Nanobody replacements against a Colocasia esculenta gag domain protein

The target is the retrotransposon gag domain-containing protein from Colocasia esculenta.

Target sequence: MQTHAHTQAALQAQLEAQQAQGPAQDHGGPSTMERFKRMTPHSFKGESDPLMAESWLRETKKIFRAIRCPDEDKVTLATYMLQERADVWWSSLLRTRFVDGVVGVAWDAFVRLFRARFVP

Starting nanobody, numbered sequentially along the chain: EVQLVESGGRLVRTGGSLRLSCAASGRTFGIQIMGWFRQAPGKEREVVAAIITLTGTTWHADFVKGRFTISRDNAKNTVYLQMNSLKPEDTAVYYCAADSLGGSRGYERYWGQGTQVTVSS

Computed backbone of the complex, before any changes:
Amino acid sequence: MQTHAHTQAALQAQLEAQQAQGPAQDHGGPSTMERFKRMTPHSFKGESDPLMAESWLRETKKIFRAIRCPDEDKVTLATYMLQERADVWWSSLLRTRFVDGVVGVAWDAFVRLFRARFVP
Amino acid sequence: EVQLVESGGRLVRTGGSLRLSCAASGRTFGIQIMGWFRQAPGKEREVVAAIITLTGTTWHADFVKGRFTISRDNAKNTVYLQMNSLKPEDTAVYYCAADSLGGSRGYERYWGQGTQVTVSS
């Protein structure tokens, strides 16, 4: 049956293509973003319903586990999915901290600040 | 780790214009915000302008009052500072800064080496 041989060859080619892309664990670069996008992460627009915010955060964490996301990449990937009021919130927070000399927001801090804003 | 290289600083006359550039290289994926600081002799380093890399949202210090404009070329990981209507008070070393997640300590501010801007009367 030629079909089984073609299917296995196609699968092997796909696996080799995925291996050629490799995880960008050293730098957290485009290969991590590509793996994240393939998991079809949902956006968050800053909806007022706290259940939507908590659900988004939970699903995002599940994706991070599935792709073995490096801790240093999590905030960048999560905030890539923020839109509308959530994007405005994050942008204002970053600007204020930059001006005030307070260096960045790591993942633990992001989760706490996100919940304080959207899951009161 | 991130490297920042400034360029474009030089001597200009009062009222003149100058464009500074800051090229980022290395682990640029995690850069959240970039900006410009300046330090005149004997003074503290002060923030001039900032830009959020993901959204392009900008901020400018009051003392530049629409004379300076920060911008970014996402494709080149390069940030610019357009400086117009220059005054002798603008004389300083201008530093590019970037806040990034990454590295062994989790979060760091990176600095360029600075570029000298001198405004003569």

Nothing here is measured: every structure and every outcome is a computed prediction.

Round 1. Will R27Y, in CDR1, let the binder engage the target more strongly? Result: Yes, more strongly, the model predicts. Arg27 forms a salt bridge with target Asp73 and rests against Glu72. Tyrosine hydrogen-bonds to both Asp73 and the Glu72 backbone and also reaches target His27, which may outweigh the lost charge pair. This becomes the working design.

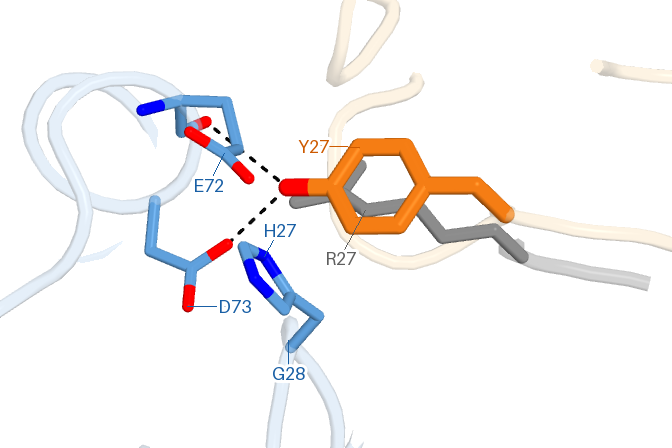
R27Y beside target His27, Glu72 and Asp73, with the old side chain gray, the new one orange and target residues blue. Each close-up shows one of several predicted models, with close polar atoms joined by dashes; a bond that most other predictions lack is treated as absent in the text.

Round 2. What is the call on I52L with L54N in CDR2: keep, cut or indifferent? Result: Cut; predicted binding worsens. Leu52 meets target Ser91 and Leu94 as isoleucine does, while Asn54 only grazes the target's Tyr80, where leucine sits snugly. Either replacement could be responsible.

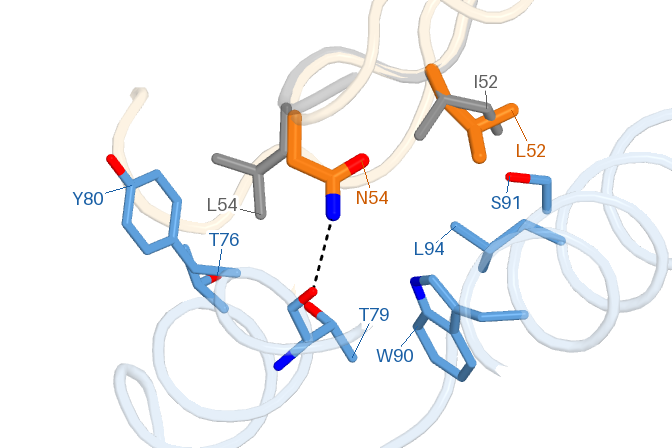
I52L and L54N near target Thr79, Tyr80, Ser91 and Leu94.

Round 3. Does Q32R with Y107T affect binding? Result: It seems to: predicted binding weakens sharply. In the working design, Gln32 in CDR1 hydrogen-bonds to the backbone of target Val105, and Tyr107 in CDR3 covers the target loop from Val103 to Val105. The variant cannot be placed reliably, perhaps because both holds on that loop change at once.

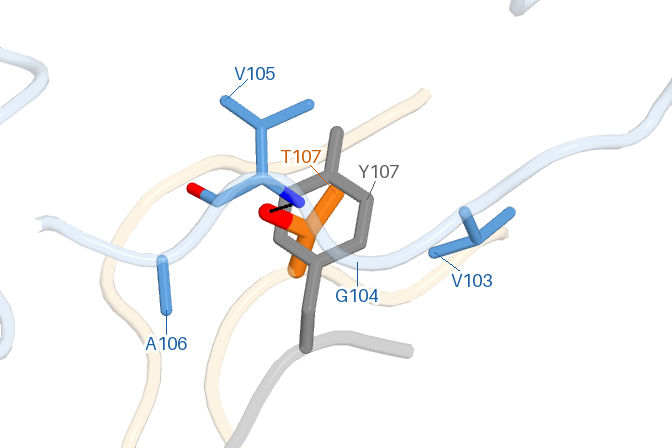
Y107T beside the target loop from Val103 to Ala106.

Round 4. Does the Q32E variant bind more tightly or more loosely than the working design? Result: Far more loosely, by prediction. Glutamate finds hydrogen bonds to target Thr76 and Trp90 but loses the one to the Val105 backbone, possibly because it lacks glutamine's amide donor. The binder's Tyr27 and Phe29 lose hydrogen bonds too.

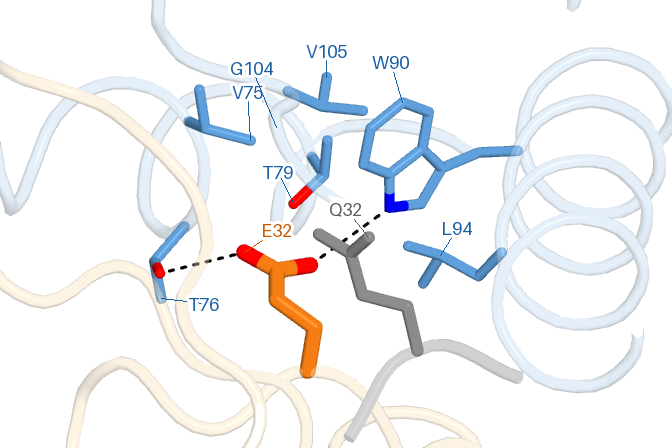
Q32E among target Thr76, Trp90, Leu94 and Val105.

Round 5. Would a variant with I33A, L54N, L101Y and G106S be preferred over the working design? Result: Yes, it is predicted to bind better. In a shifted pose, the smaller Ala33 keeps target Phe98 but leaves Leu94, and Asn54 trades contact with target Tyr80 for a hydrogen bond to Thr79. In CDR3, Tyr101 meets target Glu72 in place of Val75 and Ala106, and Ser106 brushes that alanine. All four carry forward, though none can be credited alone.

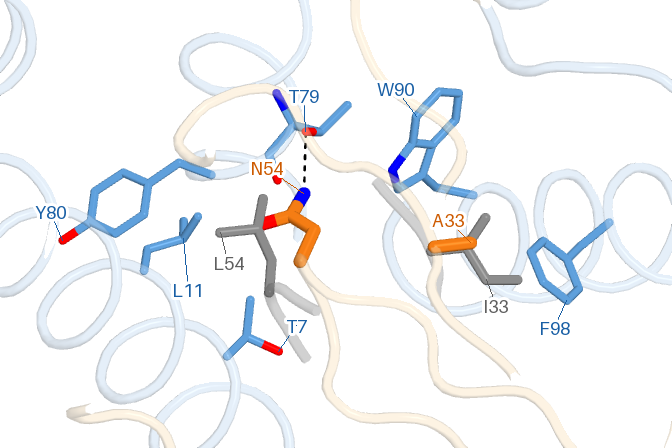
L54N and I33A near target Thr79, Tyr80 and Phe98, with the old binder laid onto the new pose.

Round 6. What happens to affinity when F29H and M34V enter CDR1? Result: Predicted affinity falls. Phe29 nestles among target Met33, Asp73, Thr76 and Leu77, whereas histidine only skims Thr76, suggesting that a polar ring suits this patch poorly. The binder's Tyr27 also loses its hydrogen bonds. Position 34 hardly reaches target Phe98 either way.

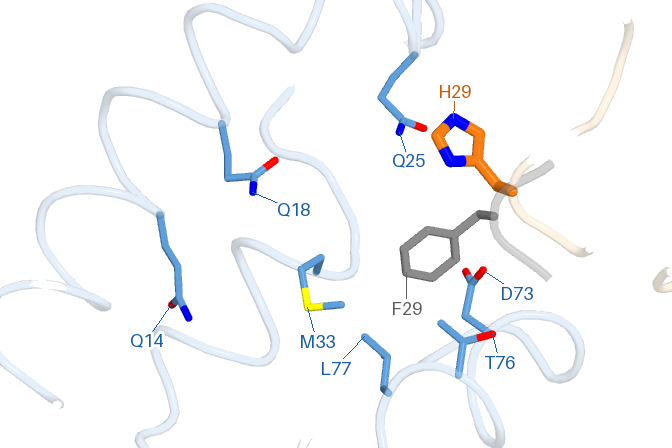
F29H beside target Met33, Asp73, Thr76 and Leu77.

Round 7. Will F29L, Q32F, T55Y and R105S let the binder engage more strongly? Result: No, far less strongly in the model. Phe29 shrinks, and the other replacements remove side chains that bond to the target: Gln32 to Val105, Thr55 to Ser91, and Arg105 to Asp71 and Asp108. No dependable pose emerges to show which change matters most.

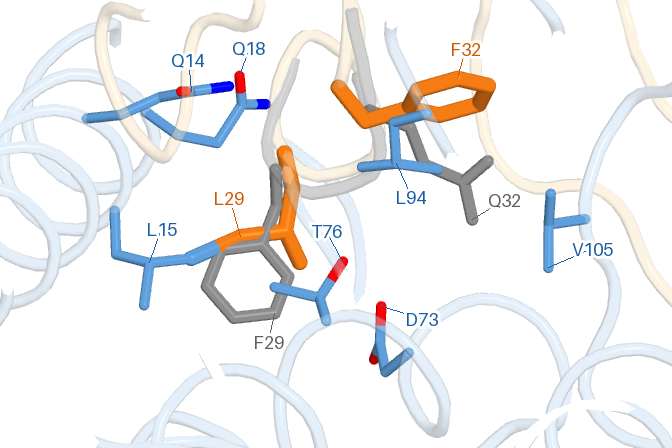
F29L and Q32F with target Asp73, Thr76, Leu94 and Val105.

Round 8. Keep, cut or indifferent: where does E108S in CDR3 fall? Result: Cut; modelled binding worsens. Glu108 only brushes target Val103, and serine makes no lasting contact, so the site itself explains little. The pose moves, however, bringing the binder's Gln32 to target Thr79 and Trp90 while its Tyr27 and Phe29 lose contacts.

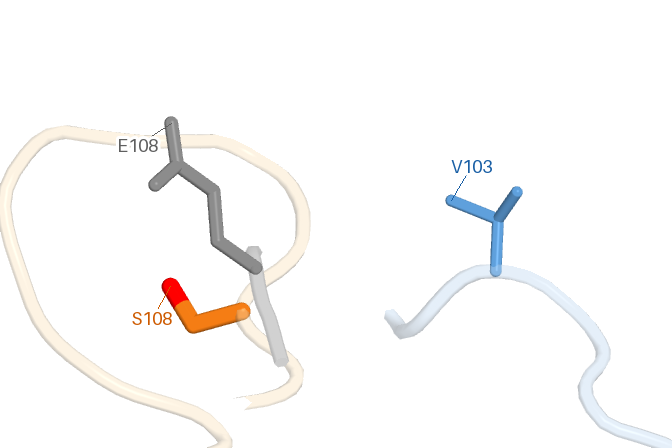
E108S near target Val103.

Round 9. Does I31M with A50G affect how the binder binds? Result: It doesn't appear to, in the prediction. Position 31 has no stable contact before or after. Glycine at 50 gives up alanine's contact with target Phe98, but the binder's Trp59 now meets that ring and may compensate. Neither replacement is kept.

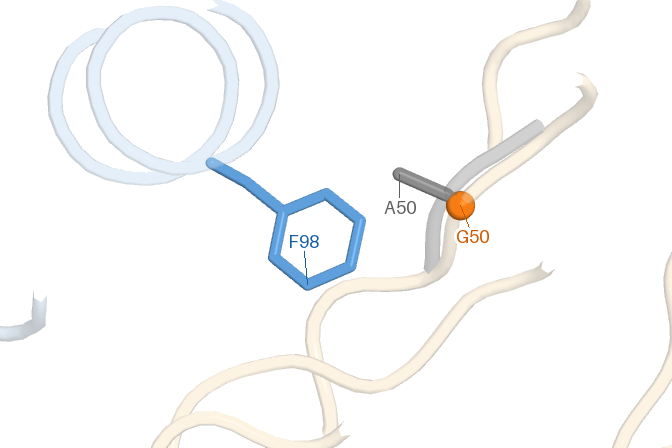
A50G beside target Phe98.

Round 10. Is binding tighter or looser with I31Y in CDR1? Result: Looser than the working design, the model says. Neither isoleucine nor tyrosine holds a contact here. Packing against target Ser91 passes from the binder's Thr55 to Ile52, but the contacts do not explain the decline.

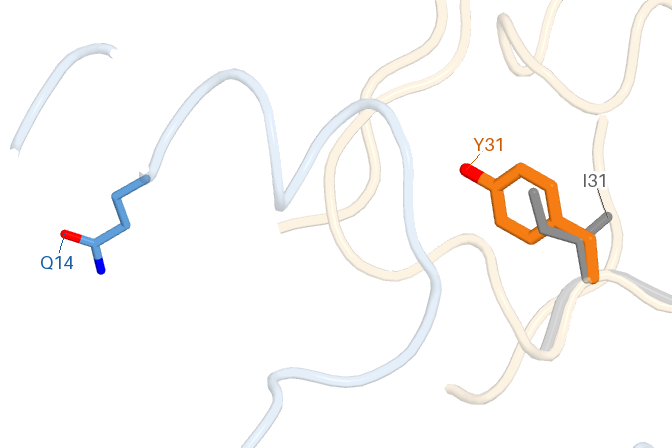
I31Y with target Gln14.

Round 11. Would I52L with Y101L be preferred for engaging the target? Result: No, the working design is expected to bind far better. Leu52 keeps target Leu94 but exchanges Arg95 for Ser91, and the binder's Thr55 loses its hydrogen bond to that serine. Leu101 keeps target Glu72 and adds Ala106. Both variants carrying I52L fare poorly, hinting that isoleucine's branching fits better, though neither isolates it.

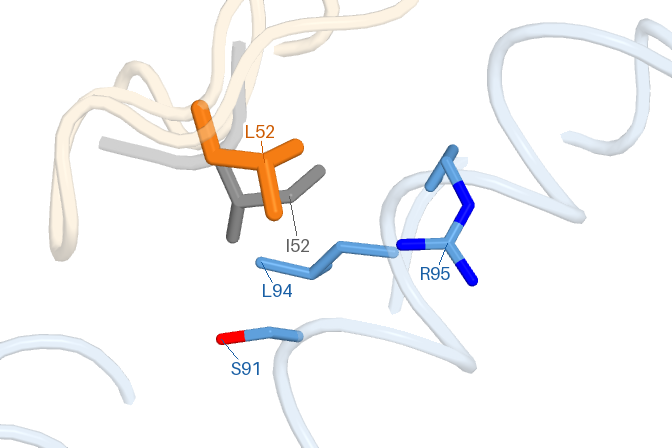
I52L beside target Ser91, Leu94 and Arg95.

Round 12. What happens to affinity when G30R is introduced into CDR1? Result: Computed affinity falls. Glycine just skims target Glu72 and Thr76, while arginine forms salt bridges with Glu72 and Asp73. The pose changes and the binder's Tyr27 loses its bonds to those same acids, so the arginine seems to displace a better arrangement.

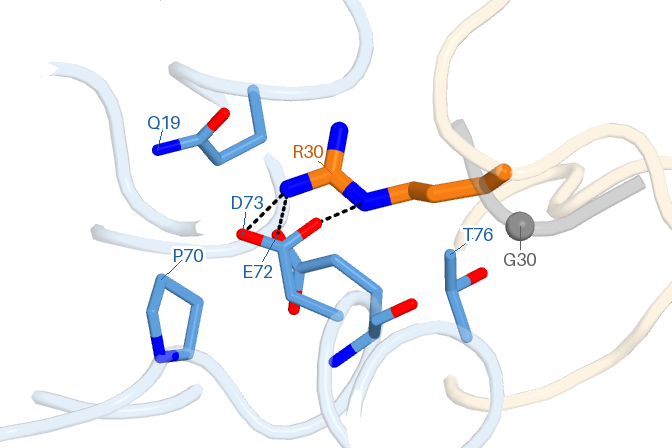
G30R near target Glu72, Asp73 and Thr76.

Round 13. Will F29L with T55S strengthen the binder's hold? Result: Yes, the predicted hold is stronger. Leu29 gives up target Met33 and Leu77 but stays against Asp73 and Thr76, its backbone hydrogen bond intact. Ser55 packs less than threonine yet still bonds to target Ser91. The binder's Tyr107 and Arg109 gain target Val103, perhaps because the smaller side chains let it settle differently. Both replacements join the working design.

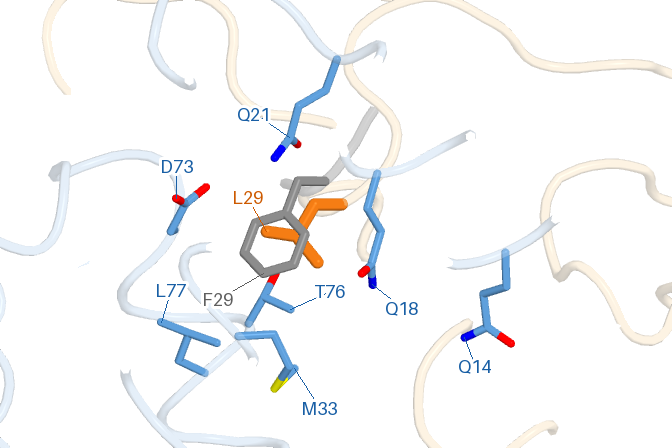
F29L beside target Met33, Asp73, Thr76 and Leu77.

Round 14. What is the call on N54L with R105K: keep, cut or indifferent? Result: Indifferent; predicted binding is flat. Leu54 exchanges the hydrogen bond to target Thr79 for glancing contacts. Lys105, still positive, lies against target Asp71 as arginine does, and the binder's Tyr101 joins it there. The working design stands.

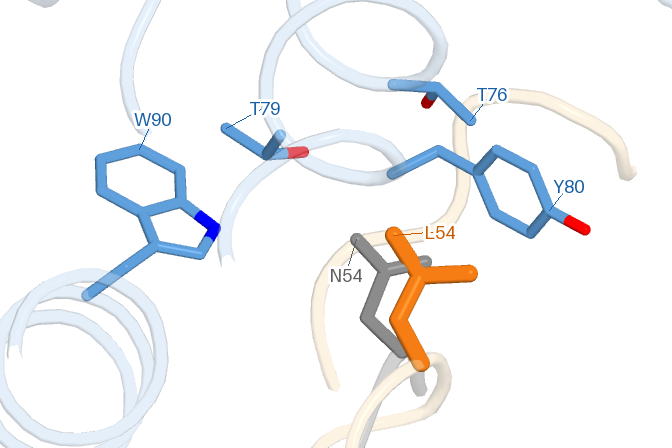
N54L near target Thr76, Thr79, Tyr80 and Trp90.

Round 15. Do G30T and Q32M in CDR1 affect binding? Result: They seem to: modelled binding weakens greatly. Thr30 reaches target Glu72, and Met32 lies among target Val75, Trp90 and Leu94. The hydrogen bonds from binder positions 32 and 27 to the target backbone disappear, and nonpolar contact apparently cannot make up for them.

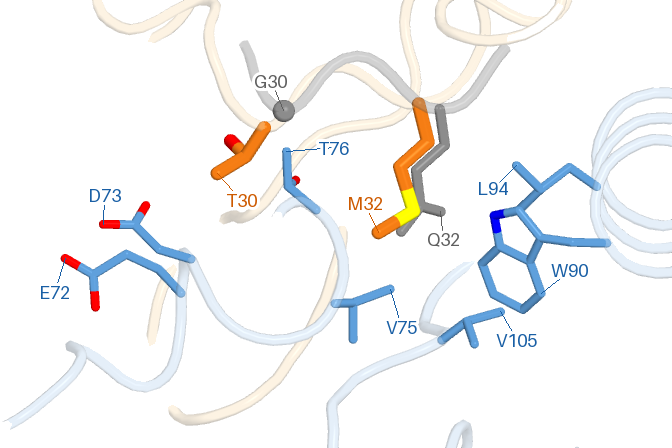
Q32M and G30T with target Glu72, Val75, Trp90, Leu94 and Val105.

Round 16. Does a variant with Y27R, G30S, Q32Y and G103I bind more tightly or more loosely? Result: Much more loosely, as computed. The binder shifts, leaving Arg27 and Ser30 without stable contacts and taking Leu29 off target Asp73 and Thr76. Tyr32 keeps target Leu94 but loses the Val105 bond. Ile103 gains target Glu72, seemingly too little to offset the loosened CDR1.

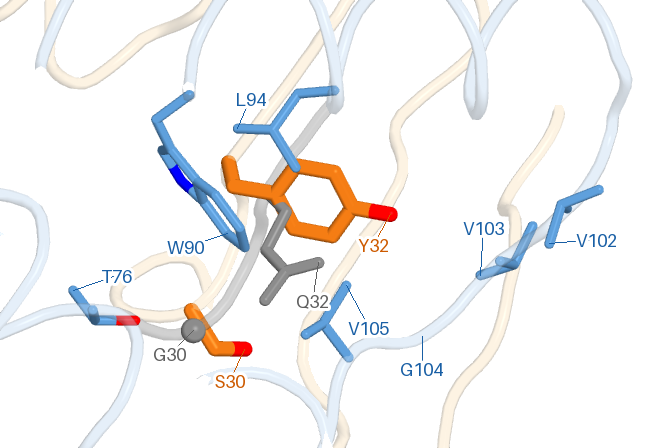
Q32Y and G30S near target Thr76, Trp90, Leu94 and Val105.

Round 17. Would M34K with Y107H be preferred over the working design? Result: No, the working design is predicted to bind better. Lys34, like methionine, scarcely meets target Phe98, and the smaller His107 loses target Val103. The pose shifts, costing the binder's Tyr27 and Leu29 contacts. Position 34 usually points into a nanobody's core, so a charge there may also contribute.

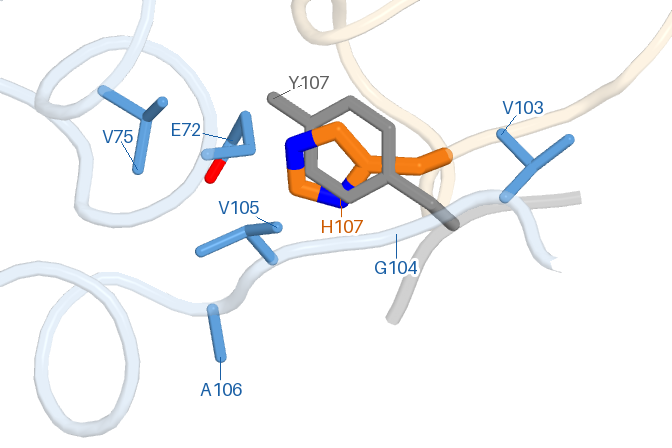
Y107H beside target Val103, Gly104, Val105 and Ala106.

Round 18. What happens to affinity with Q32V, M34I, D99F and Y107W? Result: Predicted affinity falls steeply. In the working design, Gln32, Asp99 and Tyr107 all touch the target loop from Val103 to Ala106, while Met34 is marginal. Valine cannot supply glutamine's hydrogen bond, and the larger rings may crowd the loop, but without a trustworthy pose this remains conjecture.

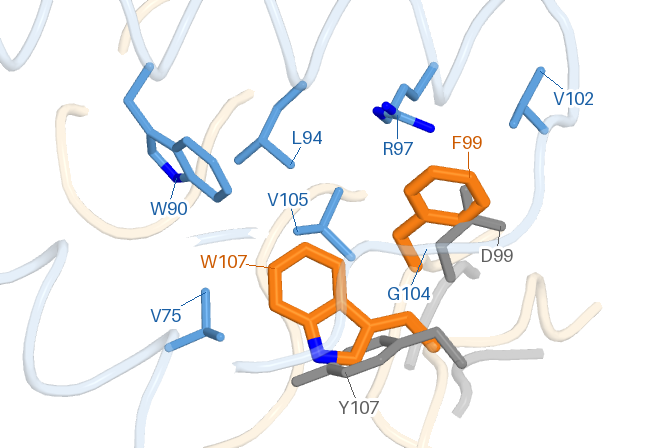
Y107W and D99F with target Trp90, Leu94, Gly104 and Val105.

The best design overall comes from round 13. It carries R27Y, F29L, I33A, L54N, T55S, L101Y and G106S, has a confidently modelled interface, and is predicted to bind far better than the start.

Final sequence: EVQLVESGGRLVRTGGSLRLSCAASGYTLGIQAMGWFRQAPGKEREVVAAIITNSGTTWHADFVKGRFTISRDNAKNTVYLQMNSLKPEDTAVYYCAADSYGGSRSYERYWGQGTQVTVSS

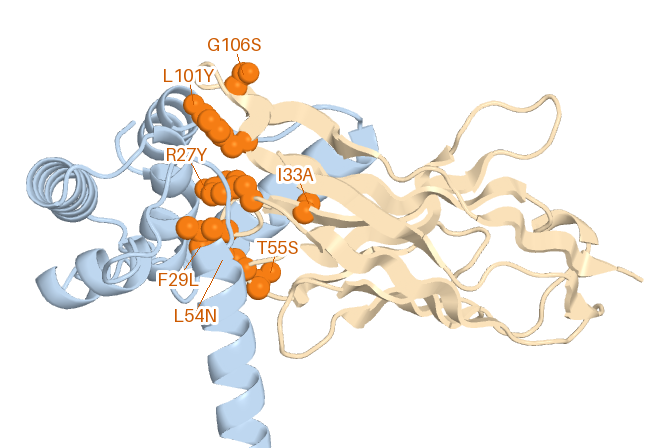
The whole final complex, with the target pale blue, the binder pale orange and side chains that differ from the start as orange spheres.

What does this target want from a binder? The predictions favor well-placed hydrogen bonds from CDR1. Gln32 bonds to the backbone of target Val105, and every variant that replaces it fares far worse, though only Q32E tests it alone. Tyrosine at 27 suits target Glu72 and Asp73 better than arginine does. Position 29 appears to need a hydrophobic side chain, with leucine doing well alongside Ser55.

The favored design surrounds target Phe98 with its own Ala33, Phe37, Ala50, Asp99 and Arg109, and lays Tyr107 along the target loop from Val103 to Ala106. It keeps Ile52 against target Leu94 and Arg95, a small hydroxyl side chain at 55 for target Ser91, and Tyr101 by target Glu72, though these preferences rest on combined replacements. Position 54 seems to accept asparagine or leucine.

The predictions argue against arginine at 30, despite its salt bridges, and generally against changes that pull the binder's Tyr27 from its partners. They also disfavor I31Y and E108S, so a position with little target contact is not necessarily free to change.